Biochemist: Our target is a VRR-NUC domain-containing protein from Oceanospirillales, possibly a single domain of it. Where does the minibinder sit?

Target: MRDREGSEQAAFFNWLRVRHPAVFDMAYHVPNGGSRKGGQKEGARLKAQGVKAGVPDICIAIPRGGYFGLYIEFKATPPHNAVVSVTQKAWLEKLASQGYKSVLCKGFDALKAEVEAYLSLPVTRALRE

Starting binder: SHEAQVDYLLKEVIRKHPRFGREVLRAYRRYKRALRRARPRDRRAVRRRFLRELRRLHRRHPGVNPGVLRRLLYVFTPQ

Structural biologist: Across the target's Gly65–Phe68 loop, the helix end around Ser97, and the Leu121–Glu129 tail. Every structure and binding outcome here comes from computation rather than measurement.

Biochemist: The first candidate is Leu9Val + Gly67Phe. Binder Leu9 grazes target Gly65, and binder Gly67 shares a backbone hydrogen bond with target Ser97. Is binding tighter or looser?

Structural biologist: Predicted looser than the starting design, our reference until something beats it. No reliable pose emerges; phenylalanine may crowd the close backbone approach.

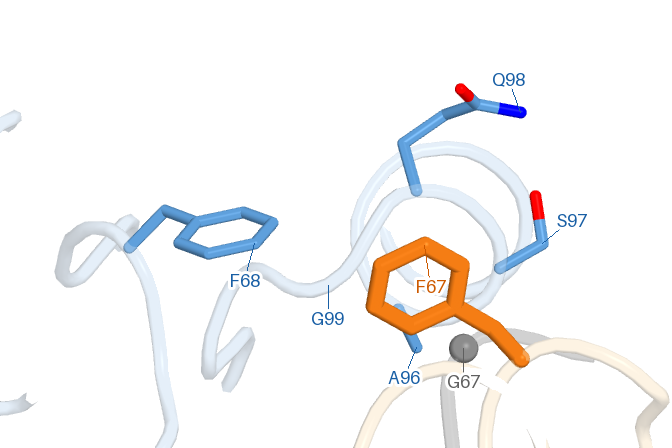
Gly67Phe near target Ser97 and Gln98, with the old side chain gray, the new orange and target residues blue. The close-ups each come from a single predicted structure, whose polar contacts are dashed; the text counts only contacts that most of the models share.

Biochemist: Arg70 hydrogen-bonds to target Ser97, Tyr74 lies against target Phe68 and the tail, and Val75 pairs backbones with target Leu127. Might Arg70Tyr + Tyr74Phe + Val75Arg bind more poorly?

Structural biologist: Yes, far poorer binding is expected. Three contact positions change together and the pose is uncertain, so none takes the blame alone.

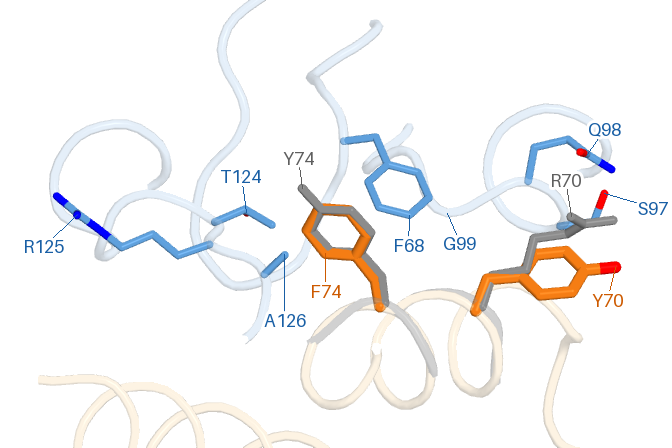
Tyr74Phe and Arg70Tyr near target Phe68, Ser97 and Thr124.

Biochemist: Ala4 brushes target Pro122, while Gln5 and Lys16 hydrogen-bond to target Arg125's backbone and Tyr67, respectively. How does Ala4Thr + Gln5Glu + Lys16Ser affect the bound state?

Structural biologist: It is predicted to be destabilised, with no dependable pose. Disrupting those hydrogen bonds could explain it.

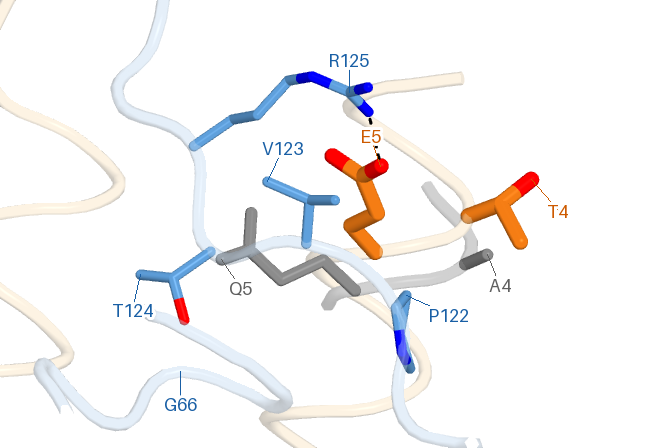
Gln5Glu and Ala4Thr near target Pro122 and Arg125.

Biochemist: Arg70 also rests on target Gln98, and Thr77 skims target Ala126 and Leu127. How does Arg70Lys + Thr77Ser compare?

Structural biologist: It is predicted to bind more tightly and becomes the reference. Lys70 hydrogen-bonds to target Gln98 instead of Ser97, and Ser77 gains a backbone bond with target Leu127. Either could help.

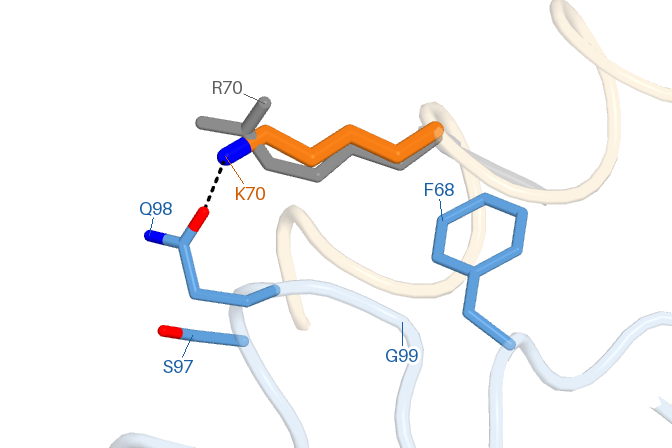
Arg70Lys near target Ser97 and Gln98.

Biochemist: Leu9 scarcely reaches target Gly65. With Leu9Ile as the only difference, does binding stay the same?

Structural biologist: No, predicted binding increases, and Ile9 is kept. It nestles against target Gly65 and Gly66. Glycines leave their backbone exposed, and a side chain branching near its base may fit that surface better.

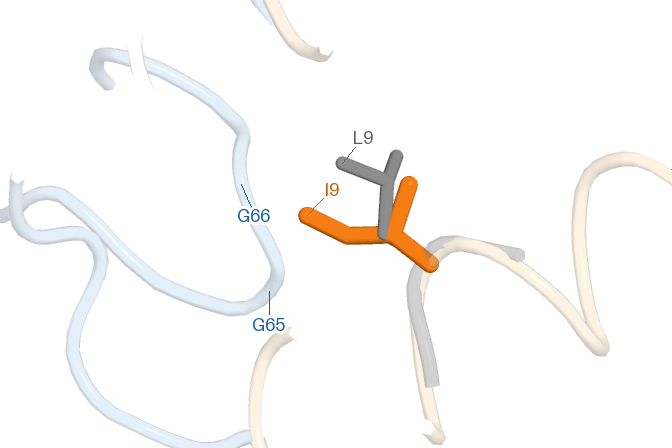
Leu9Ile beside target Gly65 and Gly66.

Biochemist: Arg47 forms a salt bridge with target Glu129; Val75 and Gln79 pair backbones with target Leu127. Is Arg47Met + Val75Trp + Gln79Trp a step backward?

Structural biologist: Yes, modelled binding worsens greatly, leaving no trustworthy pose. Methionine cannot form that bridge, and two tryptophans may obstruct the target's tail.

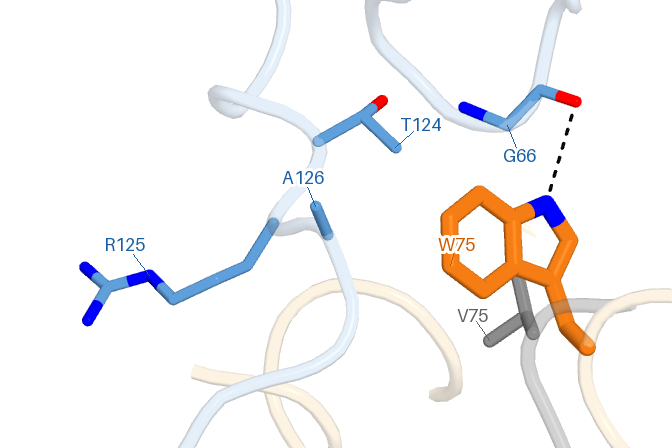
Val75Trp near target Gly66, Thr124 and Ala126.

Biochemist: Glu12 hydrogen-bonds to target Tyr67, and Arg71 to the backbone of target Gly65 and Gly66. Is Glu12Tyr + Arg71Trp tighter or looser?

Structural biologist: Much looser, by prediction, and the binder cannot be placed reliably. Bulky aromatics probably cannot reproduce that polar network.

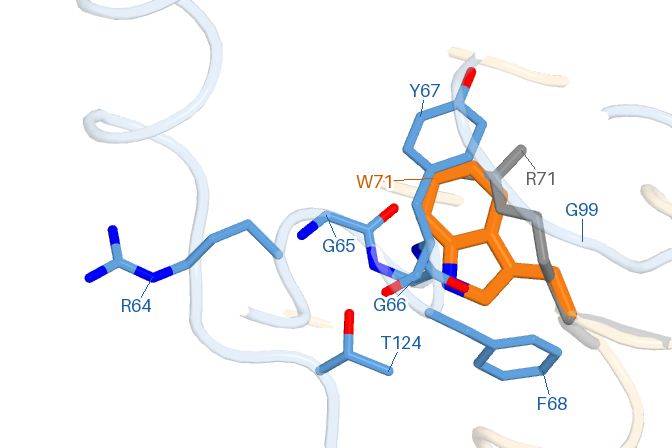
Arg71Trp overlaid on the earlier pose, near target Gly65, Gly66 and Tyr67.

Biochemist: His58 has no lasting target contact. Might His58Phe bind more poorly?

Structural biologist: No, similar binding is expected, so the reference stands. Phe58 also stays off the target. Binder Asn65 loses its packing against target Ser97, apparently at little cost.

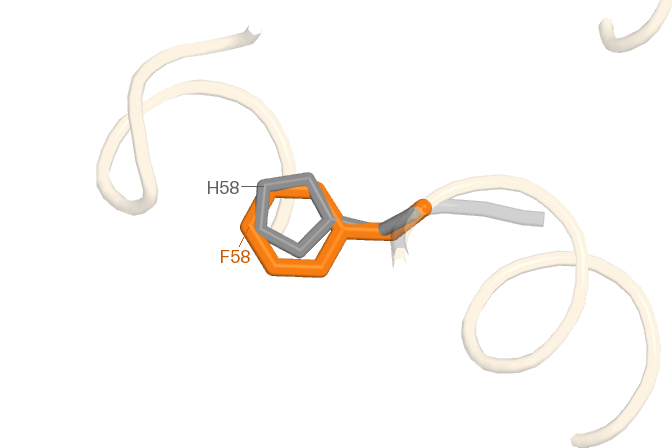
His58Phe, with no target residue close enough to draw.

Biochemist: Glu12 meets target Tyr67, Arg47 meets target Leu127 and Glu129, and Asn65 touches target Ala96 and hydrogen-bonds to Ser97. What does Glu12Gln + Arg47Val + Asn65Glu do to the complex?

Structural biologist: The modelled complex is strongly destabilised. Gln12 keeps the hydrogen bond but not the packing, Val47 loses the salt bridge and only grazes target Leu127, and Glu65 disengages. The losses probably add up.

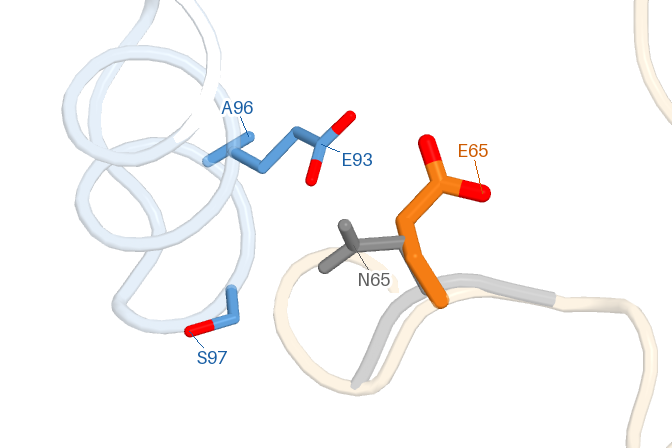
Asn65Glu near target Glu93, Ala96 and Ser97.

Biochemist: His2 leans on target Leu127, while Arg19 and His58 make no regular contact. How does His2Tyr + Arg19Gly + His58Phe compare?

Structural biologist: It is predicted to bind more tightly, and all three enter the reference. Tyr2 spreads across target Arg125, Ala126 and Leu127. Its larger ring plausibly helps, since the other two remain off the interface, but no candidate isolates it.

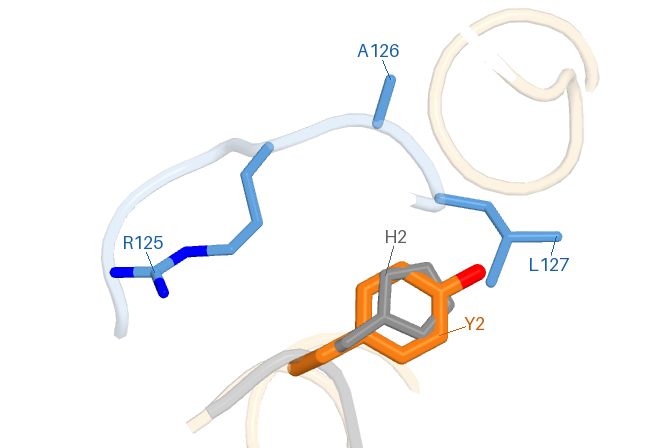
His2Tyr beside target Arg125, Ala126 and Leu127.

Biochemist: Neither Arg15 nor Lys32 consistently touches the target. Does binding stay the same with Arg15Ala + Lys32Met?

Structural biologist: Yes, about the same in the prediction, and neither is kept. The replacements also miss the target, which probably explains it.

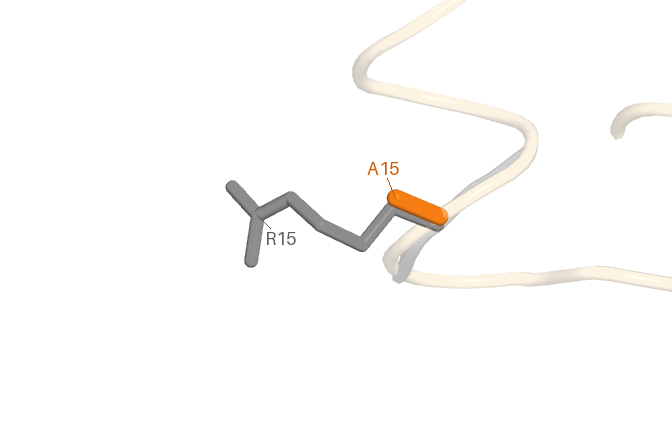
Arg15Ala, with no target residue close enough to draw.

Biochemist: Pro66 and Phe76 brush target Ser97 and Leu127, respectively, and Arg71 holds the target's glycine loop. Is Pro66Asn + Arg71Tyr + Phe76Val a step backward?

Structural biologist: Yes, predicted binding worsens sharply, with no settled pose. Losing arginine's hydrogen bonds is a likely contributor.

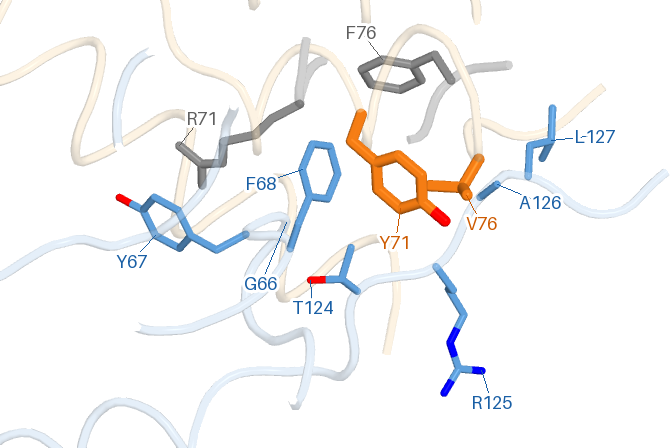
Arg71Tyr and Phe76Val overlaid on the earlier pose, near target Gly66 and Leu127.

Biochemist: Ile9 and Arg71 both contact target Gly65 and Gly66; Arg47 now simply rests on target Leu127. Is Ile9Ser + Arg47Lys + Arg71Asn tighter or looser?

Structural biologist: Far looser, as modelled. Lys47 forms a salt bridge with target Glu129, but Ser9 hardly reaches the glycines, and Asn71 bonds to target Gly66 and Gly99 while missing Gly65. Binder Gln5 also loses its hydrogen bond. The bridge seemingly cannot compensate.

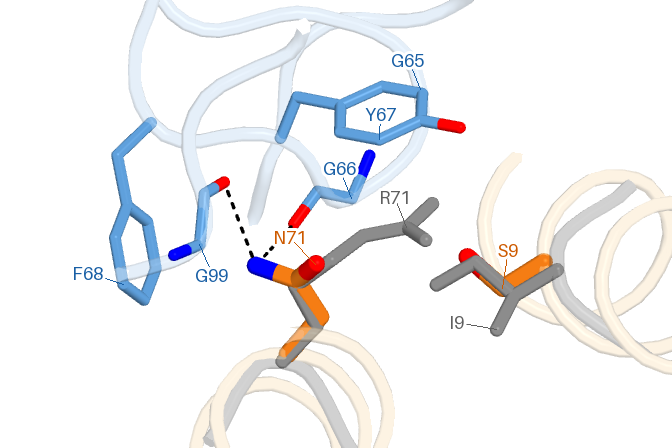
Arg71Asn and Ile9Ser near target Gly65, Gly66 and Gly99.

Biochemist: Ile9 covers those glycines, Lys70 rests on target Gln98, and Gln79 contacts target Ala126 and Leu127. Might Ile9Val + Lys70Arg + Gln79Thr bind more poorly?

Structural biologist: No, similar binding is expected, and the reference stays. Val9 touches more lightly, Arg70 keeps the packing, and Thr79 adds a hydrogen bond to target Leu127's backbone. Loss and gain may cancel.

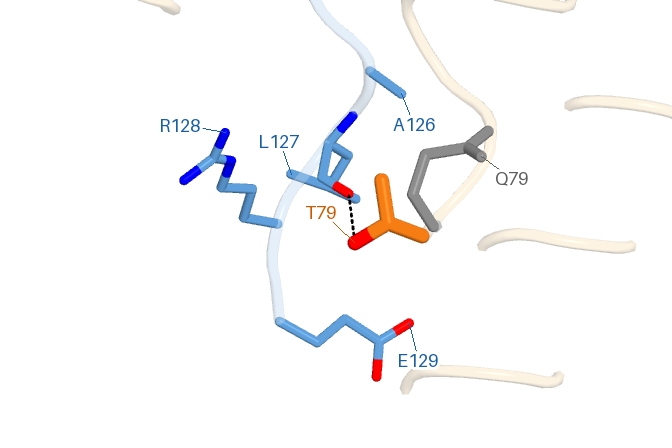
Gln79Thr near target Ala126 and Leu127.

Biochemist: Lys16 bonds to target Tyr67, Lys70 meets target Gln98, and Tyr74 spans target Phe68 and the tail. How does Lys16Pro + Lys70Leu + Tyr74Phe affect the bound state?

Structural biologist: It is predicted to be greatly destabilised. Leu70 and Phe74 retain their packing, but Pro16 loses contact, Ile9 stops packing against the glycines, and Arg71 loses its bond to target Gly65. Proline may distort the first helix.

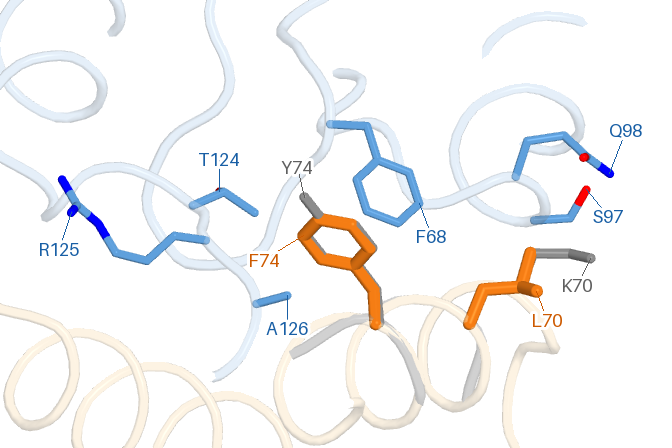
Tyr74Phe and Lys70Leu near target Phe68, Gln98 and Thr124.

Biochemist: Gln5 contacts target Thr124 and Arg125, Arg71 the glycine loop, and Pro78 target Glu129. How does Gln5Arg + Arg71Glu + Pro78Ser compare?

Structural biologist: Predicted binding is far weaker, with no credible pose. Glutamate cannot donate hydrogen bonds to backbone carbonyls as arginine does, which may contribute.

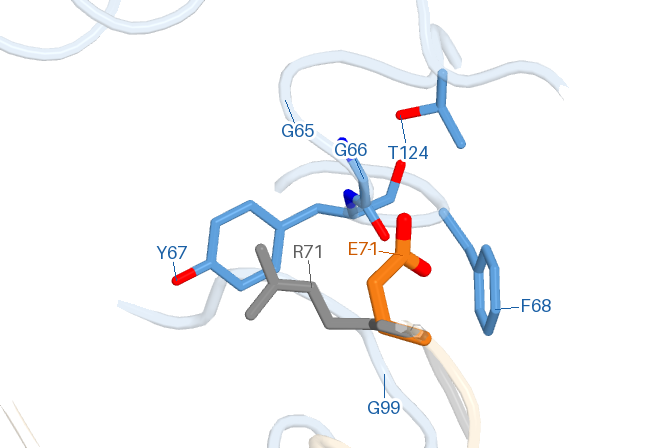
Arg71Glu overlaid on the earlier pose, near target Gly65, Gly66 and Gly99.

Biochemist: Pro66 skims target Ser97, and Arg71 lies against target Tyr67 and Gly99 besides bonding to the glycine loop. Does Pro66Asp + Arg71Thr leave binding unchanged?

Structural biologist: No, computed binding falls steeply. Asp66 still skims the target. Thr71 touches target Gly66, Phe68 and Gly99 without hydrogen bonds, and binder Glu12 loses target Tyr67. Threonine is probably too short to secure the loop.

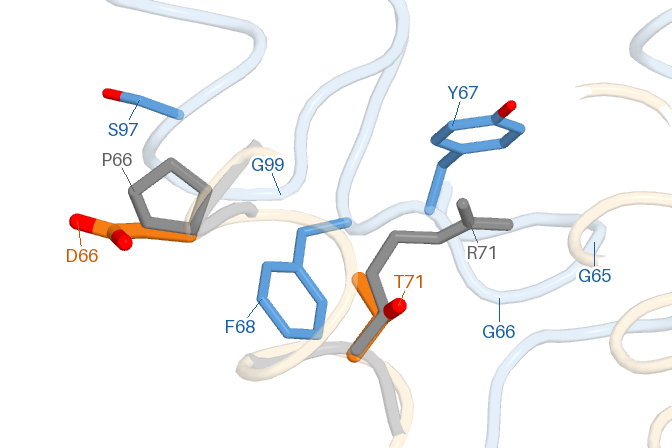
Arg71Thr and Pro66Asp near target Gly66, Ser97 and Gly99.

Biochemist: Which design comes out best?

Structural biologist: The one carrying His2Tyr + Leu9Ile + Arg19Gly + His58Phe + Arg70Lys + Thr77Ser. It is predicted to bind far better than the start, with a confidently modelled interface.

Final binder: SYEAQVDYILKEVIRKHPGFGREVLRAYRRYKRALRRARPRDRRAVRRRFLRELRRLFRRHPGVNPGVLKRLLYVFSPQ

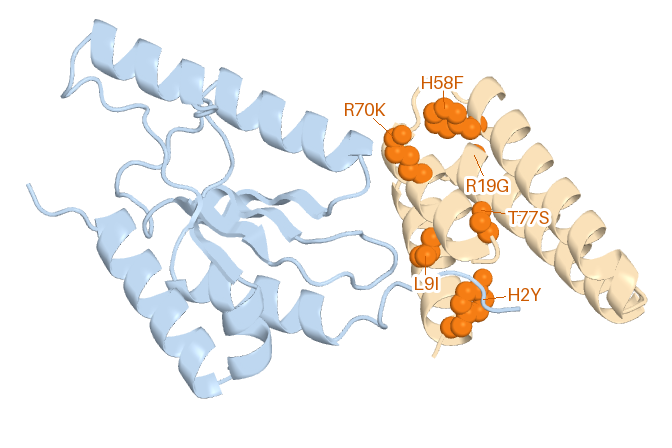
The final complex, with the target pale blue, the binder pale orange and substituted side chains as orange spheres.

Biochemist: So what does this target want from a binder?

Structural biologist: The predictions favor engaging its exposed backbone. At the glycine loop, that means a long hydrogen-bond donor, binder Arg71, and branched, hydrophobic Ile9, with polar Glu12 and Lys16 holding target Tyr67. Along the tail, they favor the binder's aromatic Tyr2 and Tyr74, the amide of Gln5, and backbone pairing from positions 75, 77 and 79. At the target's helix end, they favor the binder's polar Asn65, tiny Gly67, and lysine or arginine at 70.

They argue against proline at 16 and added bulk where backbones meet, and every candidate replacing Arg71 fares far worse. Those warnings all come from combined substitutions; only Leu9Ile shows a predicted gain on its own.